# Designing an antibody against a Sel1 repeat protein

The target is a Sel1 repeat family protein from Alphaproteobacteria, possibly just one domain of it. The binding site is almost entirely helical and mixes small or hydrophobic side chains with charged ones, notably arginines.

Target sequence: MSVAAAEMVGSADDLFRLGINFSVGRTGRADLVEAHKWFNLAAQRGSRSAILHREEIASELSAGEIARALRAAREWIATH

Starting antibody Fv: VH: EVQLVESGGGLVQPGGSLRLSCAASGFTFSRYFMTWVRQAPGKGLEWVSVIYDEEDIYYADSVKGRFTISRHNSKNTLFLQMNSLRAEDTAVYYCARLTDWLGIDVWGQGTTVTVSS VL: DIQMTQSPSSLSASVGDRVTITCRASQSTTNFVNWYQQKPGKAPKLLIFATDTLQTGAPSRFSGSGSGTDFTLTISSLQPEDFATYYCQQNNNGLSYTFGQGTKLEIK

This is the structural model for those sequences.
């Protein structure tokens, strides 16, 4: 599922799958900052699995990276 | 043993200034977001400010423009500079640590600020 | 800002009772709600984060639920040490933090 398609549908499951794809690098190199963002958004929409996955990847990120991911999630919410 | 220890509280006149400090120990300070929360005598909790990093800082409307949060990661210290103090700023001020779920999982014991003529 | 209104403001209950405390947000939100316990003269203590996730070390008799504007803290079987004031808190995705006004729980 593409980022654009998830933004159109917006279900918790769609956003969770975006987090998974970025965490494993399904379209290239893994991007854990993006994964954190999408797990955060999925969790906010009710994905319980996203809560645990976000916790797992946060342990591999610096505080600055987590702050960037949180800011990106806030910006996404503000425009969607 | 995770600890946060506040200092710098005291009695100050309206319009005055005070600087609170918070010494952190028992964890990697630079990995955590930090916040200040206050509680007026007999009242509930009121958030004051949060620092995610030096360029990502937010304030409650009631203190915006008067208070400044900052931190020195190499010294494990959080600060709150309070200017133009008012009687309604009278409270116990808690230094606090945030999780990345933005819950407050560690609190200091608080330092008391009294703003009175 | 999102306002959080707790109810009841105070309540009395007996040991063993099921206790429910609610918070209502002034706006429908997908944000998480956290719950804190505060005993007199002490700093607050985190019980529940992310609306329904129990904090490590918190007793399992505490649970949280809710979505949208309505959120609930439940104590399944009240114990004597649960005498305290409880606060809900929302974080508006990190932009601002708002606590409810508190619920004082008294035993008896």
């Amino acid at each position: 599922m593409s980022v654009a398609a998830a933004e159109m549908v917006g279900s918790a499951d769609d956003l969770f799958r975006l987090g998974i794809n970025f965490s494993v690098g399904r379209t290239g190199r893994a991007d854990l900052v993006e994964a954190h963002k999408w797990f955060n958004l999925a969790a906010q929409r009710g994905s319980r699995s996203a809560i645990l996955h976000r916790e797992e990847i946060a342990s591999e990120l610096s505080a600055g990276e987590i702050a960037r991911a949180l800011r990106a999630a806030r910006e996404w919410i503000a425009t969607h | 043993e995770v600890q946060l220890v506040e200092s710098g509280g005291g009695l100050v006149q309206p319009g005055g200034s005070l600087r609170l400090s918070c010494a952190a120990s028992g964890f990697t300070f630079s990995r955590y977001f930090m916040t200040w929360v206050r509680q007026a005598p007999g009242k509930g909790l009121e958030w004051v400010s949060v620092i995610y990093d030096e360029e990502d800082i937010y304030y409650a409307d009631s203190v915006k423009g008067r208070f400044t949060i900052s931190r020195h990661n190499s010294k494990n210290t959080l600060f709150l500079q309070m200017n133009s103090l008012r009687a309604e700023d009278t409270a116990v001020y808690y230094c606090a640590r945030l999780t990345d779920w933005l819950g407050i999982d560690v609190w200091g014991q608080g330092t008391t600020v009294t703003v009175s003529s | 800002d999102i306002q959080m209104t707790q109810s009841p403001s105070s309540l009395s209950a007996s040991v063993g009772d099921r206790v429910t405390i609610t918070c209502r947000a002034s706006q429908s939100t997908t944000n998480f709600v956290n719950w804190y316990q505060q005993k007199p003269g002490k700093a607050p203590k985190l019980l529940i984060f992310a609306t329904d996730t129990l904090q490590t070390g918190a007793p399992s008799r505490f649970s949280g639920s809710g979505s949208g504007t309505d959120f609930t803290l439940t104590i399944s079987s009240l114990q004597p040490e649960d005498f305290a004031t409880y606060y809900c808190q929302q974080n508006n995705n990190g932009l601002s933090y708002t606590f409810g006004q508190g619920t004082k729980l008294e035993i008896k």

Nothing here has been tested at the bench: structures and changes in binding are all computed.

Antibody residues carry HC (heavy chain) or LC (light chain) and are numbered sequentially along each chain; unlabelled residues are the target's. Each round is built on and compared with the reference, the best design so far.

## The arginine patch and the area around Glu55

Problem 1. What happens when HC D56W and LC L95Y are made together?

Solution. The design is predicted to bind far worse. In the reference, HC Asp56 forms salt bridges with Arg71 and Arg74, and LC Leu95 rests against Arg74. The variant cannot be placed reliably on the target. Lost charge or crowding could be responsible, and neither substitution can be singled out.

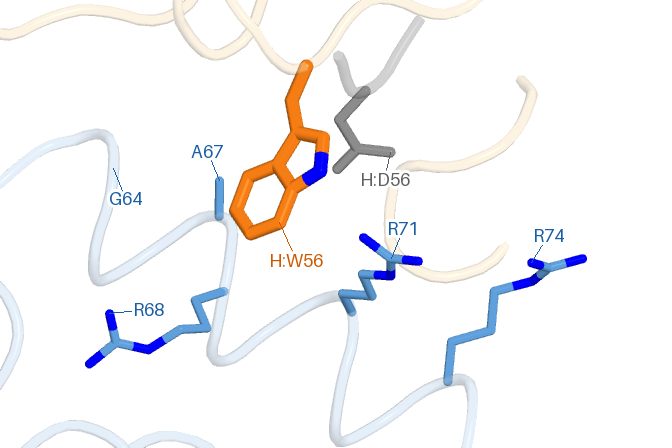
HC D56W near Ala67, Arg71 and Arg74, with the old side chain gray, the new one orange and target residues blue. Only one of the repeated predictions is pictured each time, with dashes for its possible hydrogen bonds; some don't hold up in repeat predictions, and the text doesn't count them.

Problem 2. What does the framework substitution LC F49Y do?

Solution. It is predicted to bind better and becomes the reference. LC Phe49 only grazes Glu55, whereas tyrosine lies against it and forms a hydrogen bond, probably through the added hydroxyl. HC Trp101 also engages Glu55 and HC Asp100 reaches Ala58, although HC Asp56 loses its bridge to Arg74.

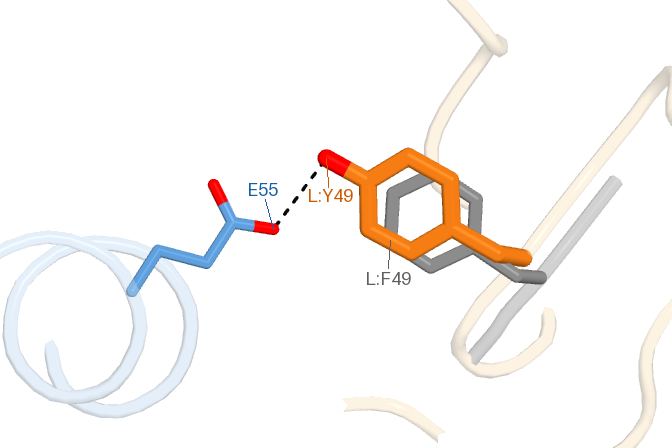
LC F49Y beside Glu55.

Problem 3. How does HC D100N, in CDR-H3, fare?

Solution. Predicted binding is worse. HC Asp100 forms a salt bridge with Arg54, hydrogen-bonds to His36 and touches Ala58; asparagine keeps only the backbone hydrogen bond to Arg54. LC Tyr49 also loses hold of Glu55. Since the side chains are similar in shape, charge seems to matter.

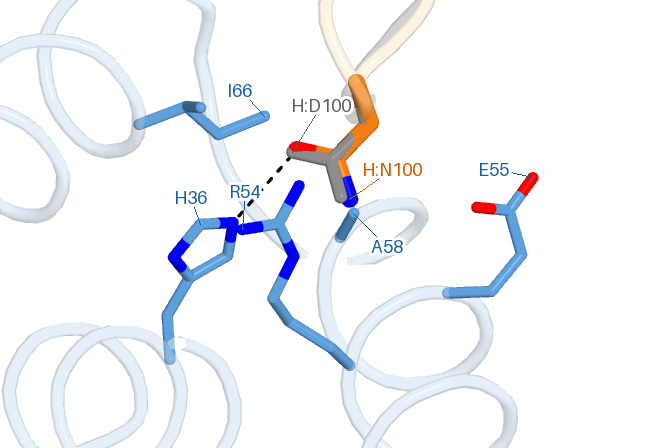
HC D100N with His36, Arg54 and Ala58.

Problem 4. What follows from LC L95F, in CDR-L3?

Solution. The variant is predicted to bind worse. Phenylalanine leans on Arg74 as leucine does, HC Asp56 regains its bridge to Arg74, and LC Asn31 bonds to the Gln44 backbone. These contacts do not explain the decline.

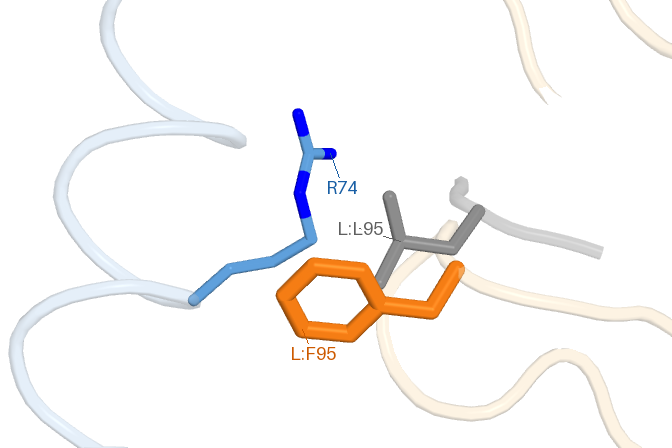
LC L95F beside Arg74.

Problem 5. What is the effect of LC Y49N?

Solution. This one is expected to bind worse. Asparagine makes no lasting target contact, so both the hydrogen bond and the ring's contact with Glu55 disappear, and HC Trp101 no longer lies against Glu55. Polarity alone appears insufficient without tyrosine's reach.

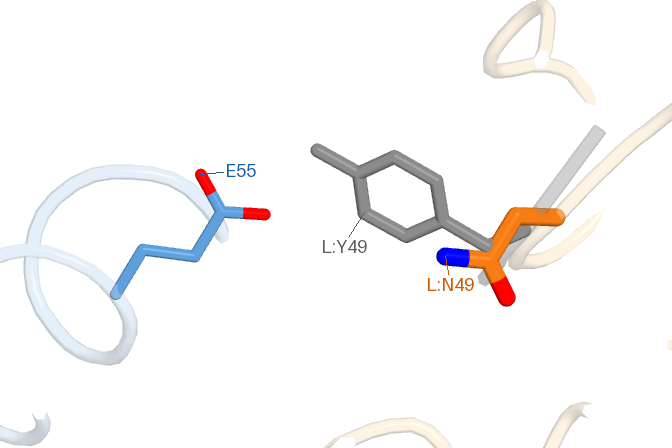
LC Y49N with Glu55.

## The interface rim and CDR-H3

Problem 6. How do HC E54N and LC N31D perform together?

Solution. The pair is predicted to bind worse. Neither position holds a persistent target contact before or after, but HC Tyr58 loses its hydrogen bond to Arg74. The effect may be indirect and cannot be assigned to either substitution.

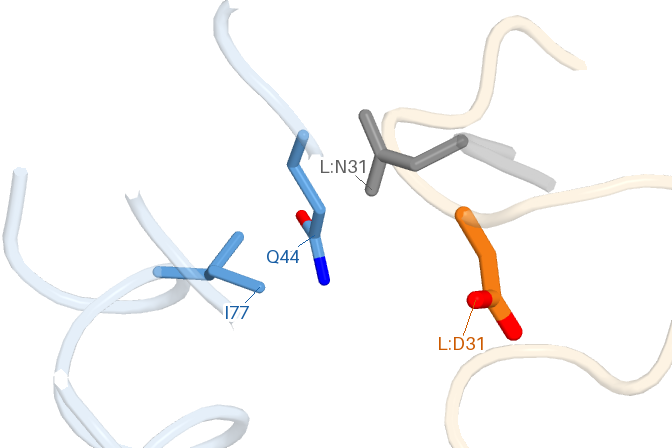
LC N31D with Gln44 and Ile77.

Problem 7. What comes of LC D52W, in CDR-L2?

Solution. The design is predicted to bind better and takes over as the reference. LC Asp52 forms a salt bridge with Arg48; tryptophan instead lies against both Arg48 and Ile51. A broad ring can cover an arginine and a hydrophobic neighbor together, which may offset the lost charge pair.

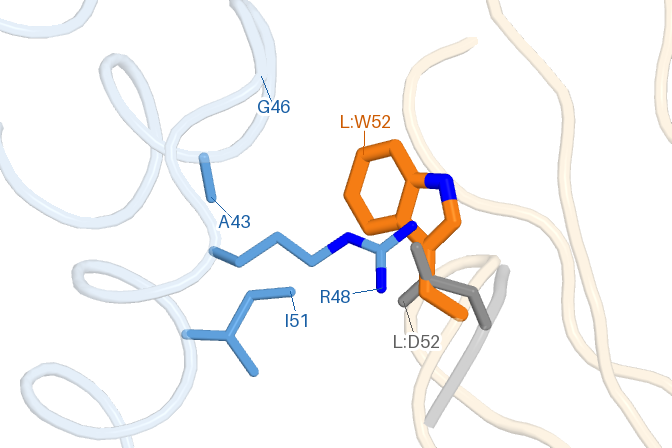
LC D52W with Arg48 and Ile51.

Problem 8. What about combining HC R31I and HC W101Y?

Solution. Far worse binding is predicted. In the reference, HC Arg31 brushes Ala58, Ser59, Leu61 and Ala63, while HC Trp101 nestles against Ile51, Arg54 and Glu55 and hydrogen-bonds to Glu55. The variant has no dependable binding arrangement. Shrinking the well-connected tryptophan is a plausible cause, but is not tested separately.

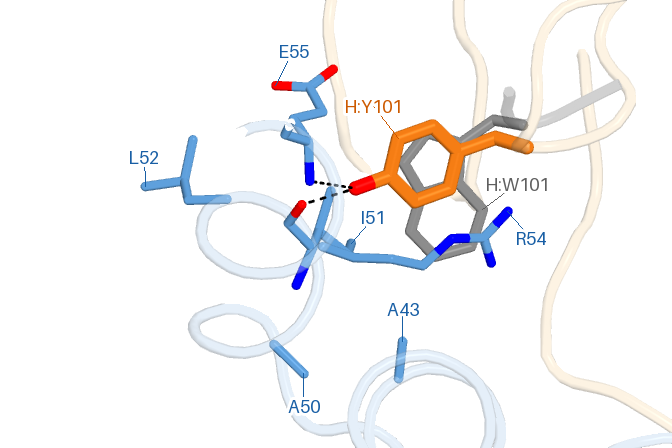
HC W101Y with Ile51, Arg54 and Glu55.

Problem 9. How does HC D100Q compare with the reference?

Solution. It is predicted to bind worse. Glutamine keeps the backbone bond to Arg54 and touches Glu55, but gives up the salt bridge, the His36 bond and the Ala58 contact. A longer neutral amide seems unable to stand in for the carboxylate.

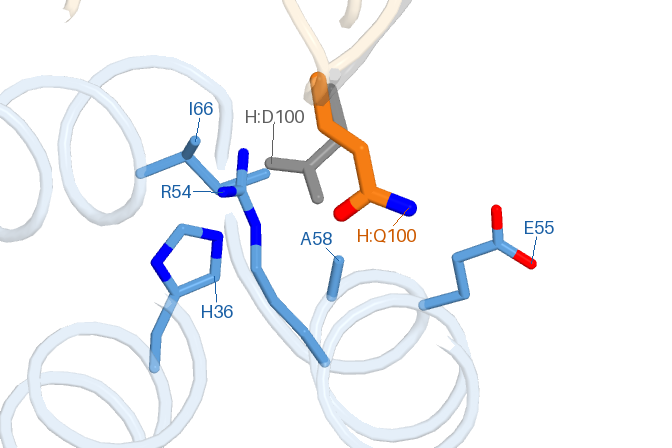
HC D100Q with His36, Arg54 and Glu55.

## The heavy-chain loops

Problem 10. What does HC D56A do?

Solution. Predicted binding stays about the same, and the reference stands. The salt bridge to Arg71 gives way to a faint touch. HC Phe33 loses Ala67 and Leu70, while HC Trp101 gains a hydrogen bond to the Ile51 backbone. The bridge appears dispensable here.

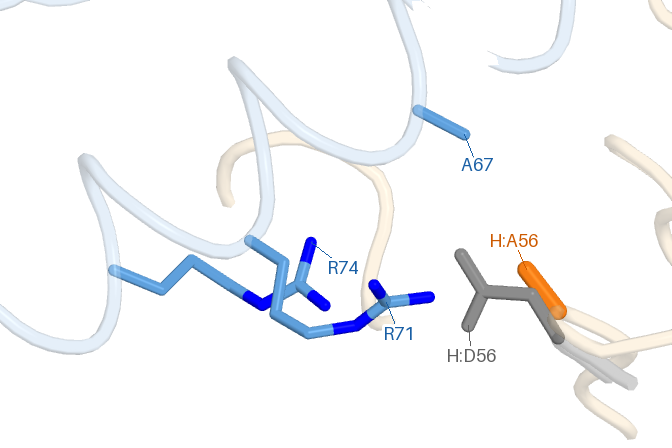
HC D56A with Ala67, Arg71 and Arg74.

Problem 11. How does HC D100N fare now that the reference carries LC Trp52?

Solution. Again it is predicted to bind worse. Asparagine retains only the backbone bond to Arg54. This time no contacts are lost elsewhere, which points more directly to the aspartate's own interactions.

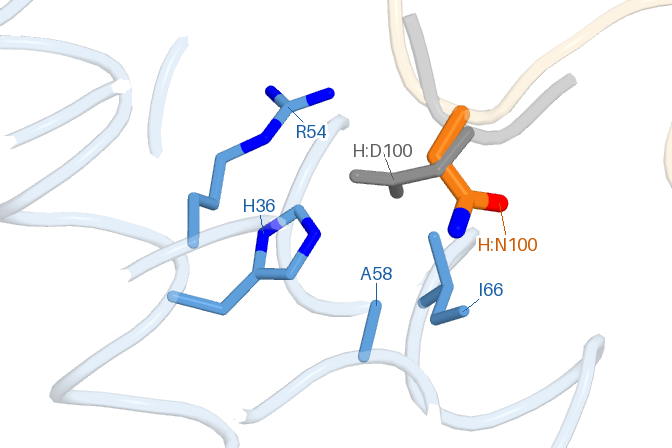
HC D100N with His36, Arg54, Ala58 and Ile66.

Problem 12. What results from HC Y52Q with HC D56E, both in CDR-H2?

Solution. Together they are predicted to bind better, and both enter the reference. HC Gln52 settles against Ala67, which tyrosine only skims. HC Glu56 touches Ala67 too and bridges both Arg71 and Arg74, where aspartate reaches only Arg71. HC Asp53 gains contact with Gly64, and HC Trp101 bonds to the Ile51 backbone, though LC Asn93 loses its bond to Gln44. Glutamate's extra length may help, but the credit belongs to the pair.

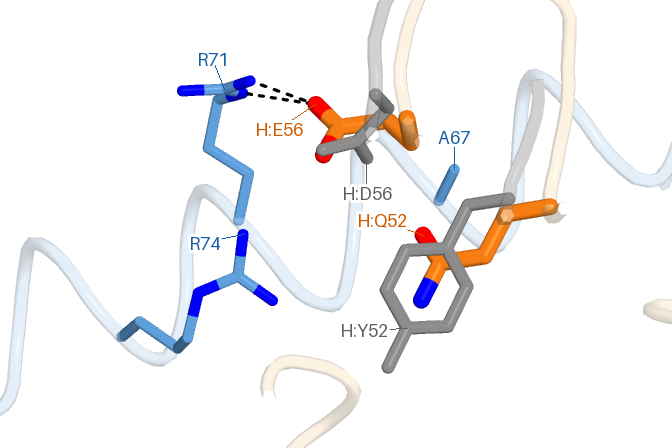
HC D56E and HC Y52Q with Ala67, Arg71 and Arg74.

## The light-chain edge, CDR-H1 and CDR-H3

Problem 13. What is the effect of LC W52F?

Solution. The variant is predicted to bind about as well, so tryptophan stays. The smaller ring keeps Arg48 but loses Ile51, suggesting that this second contact adds little here.

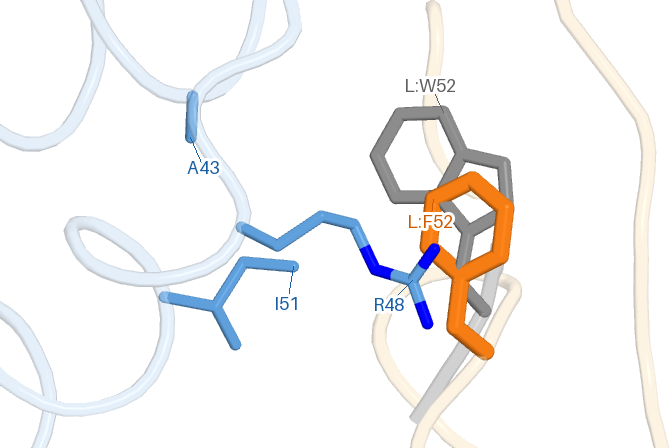
LC W52F with Arg48 and Ile51.

Problem 14. How does LC N31P, in CDR-L1, turn out?

Solution. No real change in binding is predicted, and it is not kept. LC Asn31 now rests against Gln44, and proline does likewise, so this contact apparently needs no side-chain amide.

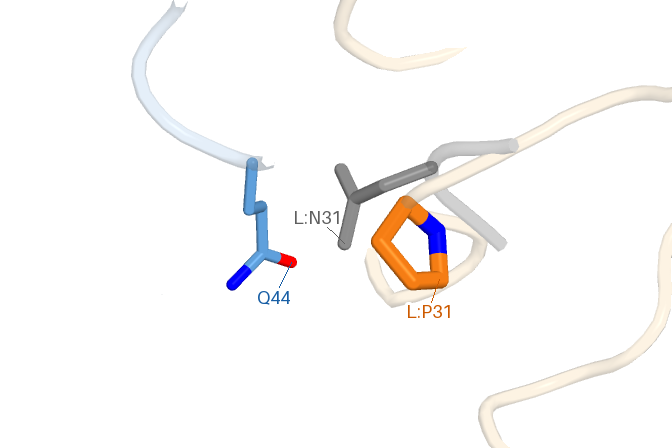
LC N31P beside Gln44.

Problem 15. What happens on reverting with LC W52D?

Solution. Predicted binding is roughly unchanged, and the reference remains. Aspartate trades the ring's contacts with Arg48 and Ile51 for the Arg48 salt bridge. Tryptophan's advantage in round 7 may therefore depend on the rest of the design; the contacts do not show why.

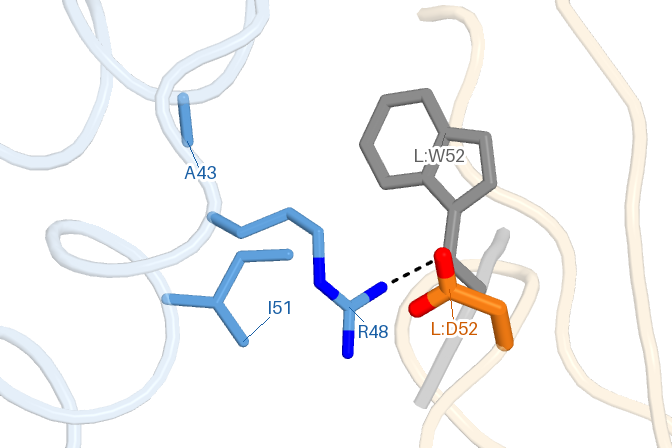
LC W52D with Arg48 and Ile51.

Problem 16. What does HC Y32I, in CDR-H1, do?

Solution. It is expected to bind much as before and is not adopted. Both side chains make only glancing contact with Ala63, consistent with a minor role at the interface.

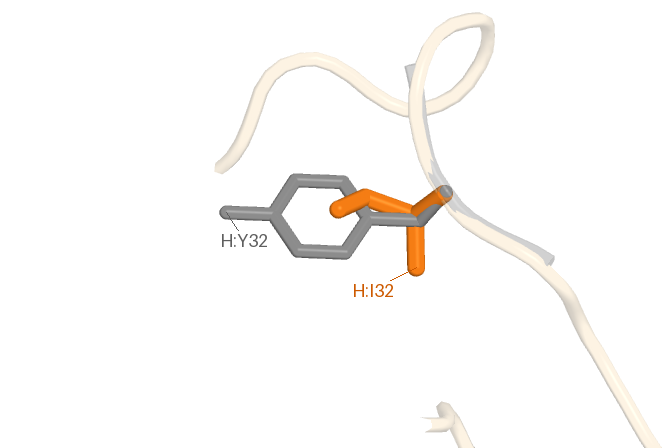
HC Y32I, with no target residue close enough to draw.

Problem 17. How do HC D100I and LC W52D fare together?

Solution. The combination is predicted to bind worse. Isoleucine touches Glu55 and Ala58 and keeps the backbone bond to Arg54, but loses the salt bridge and the His36 bond. LC Asp52 again pairs with Arg48. Since that substitution alone makes little difference in round 15, HC D100I is the likelier cause.

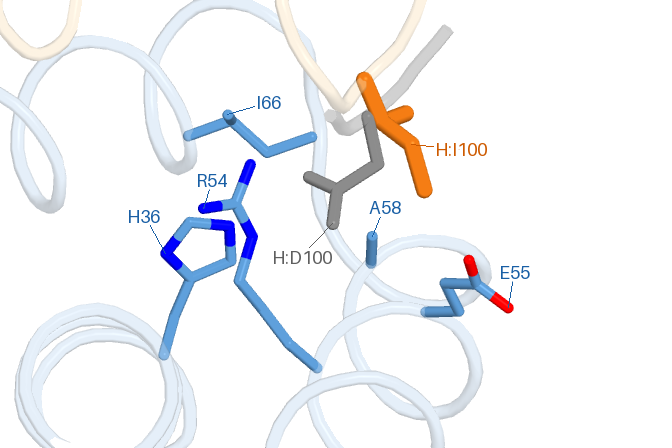
HC D100I with His36, Arg54, Glu55 and Ala58.

## The whole interface

The best design comes from round 12 and carries LC F49Y, LC D52W, HC Y52Q and HC D56E. It is predicted to bind far better than the start, with a confidently modelled interface.

Final sequence: VH: EVQLVESGGGLVQPGGSLRLSCAASGFTFSRYFMTWVRQAPGKGLEWVSVIQDEEEIYYADSVKGRFTISRHNSKNTLFLQMNSLRAEDTAVYYCARLTDWLGIDVWGQGTTVTVSS VL: DIQMTQSPSSLSASVGDRVTITCRASQSTTNFVNWYQQKPGKAPKLLIYATWTLQTGAPSRFSGSGSGTDFTLTISSLQPEDFATYYCQQNNNGLSYTFGQGTKLEIK

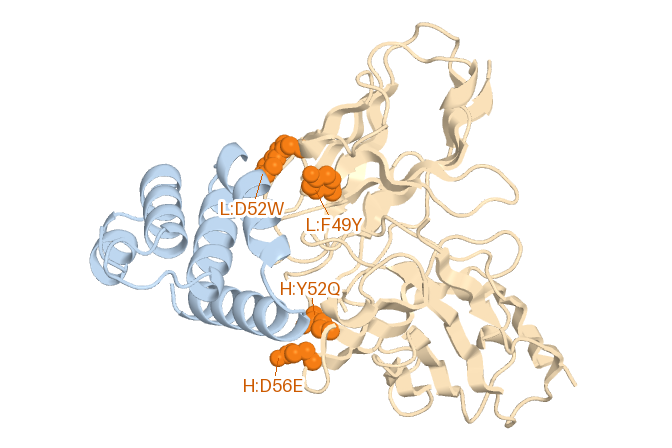
The final complex, with the target pale blue, the binder pale orange and side chains that differ from the start as orange spheres.

The predictions favor aspartate at HC 100, facing Arg54 and His36, and tyrosine at LC 49, long enough to hydrogen-bond to Glu55. They also favor HC Gln52 with HC Glu56, a pair that covers Ala67 and reaches Arg71 and Arg74. Nonpolar contact comes from HC Trp101 against Ala43, Ile51, Arg54 and Glu55, HC Phe33 against Ala63, Ile66, Ala67 and Leu70, and LC Leu95 against Arg74. LC 52 is more permissive, meeting Arg48 with either an aromatic ring or an acid, and LC 31 and HC 32 tolerate proline and isoleucine respectively.

The predictions argue against neutral side chains at HC 100, asparagine at LC 49 and phenylalanine at LC 95. They disfavor HC E54N with LC N31D and, most strongly, HC D56W with LC L95Y and HC R31I with HC W101Y.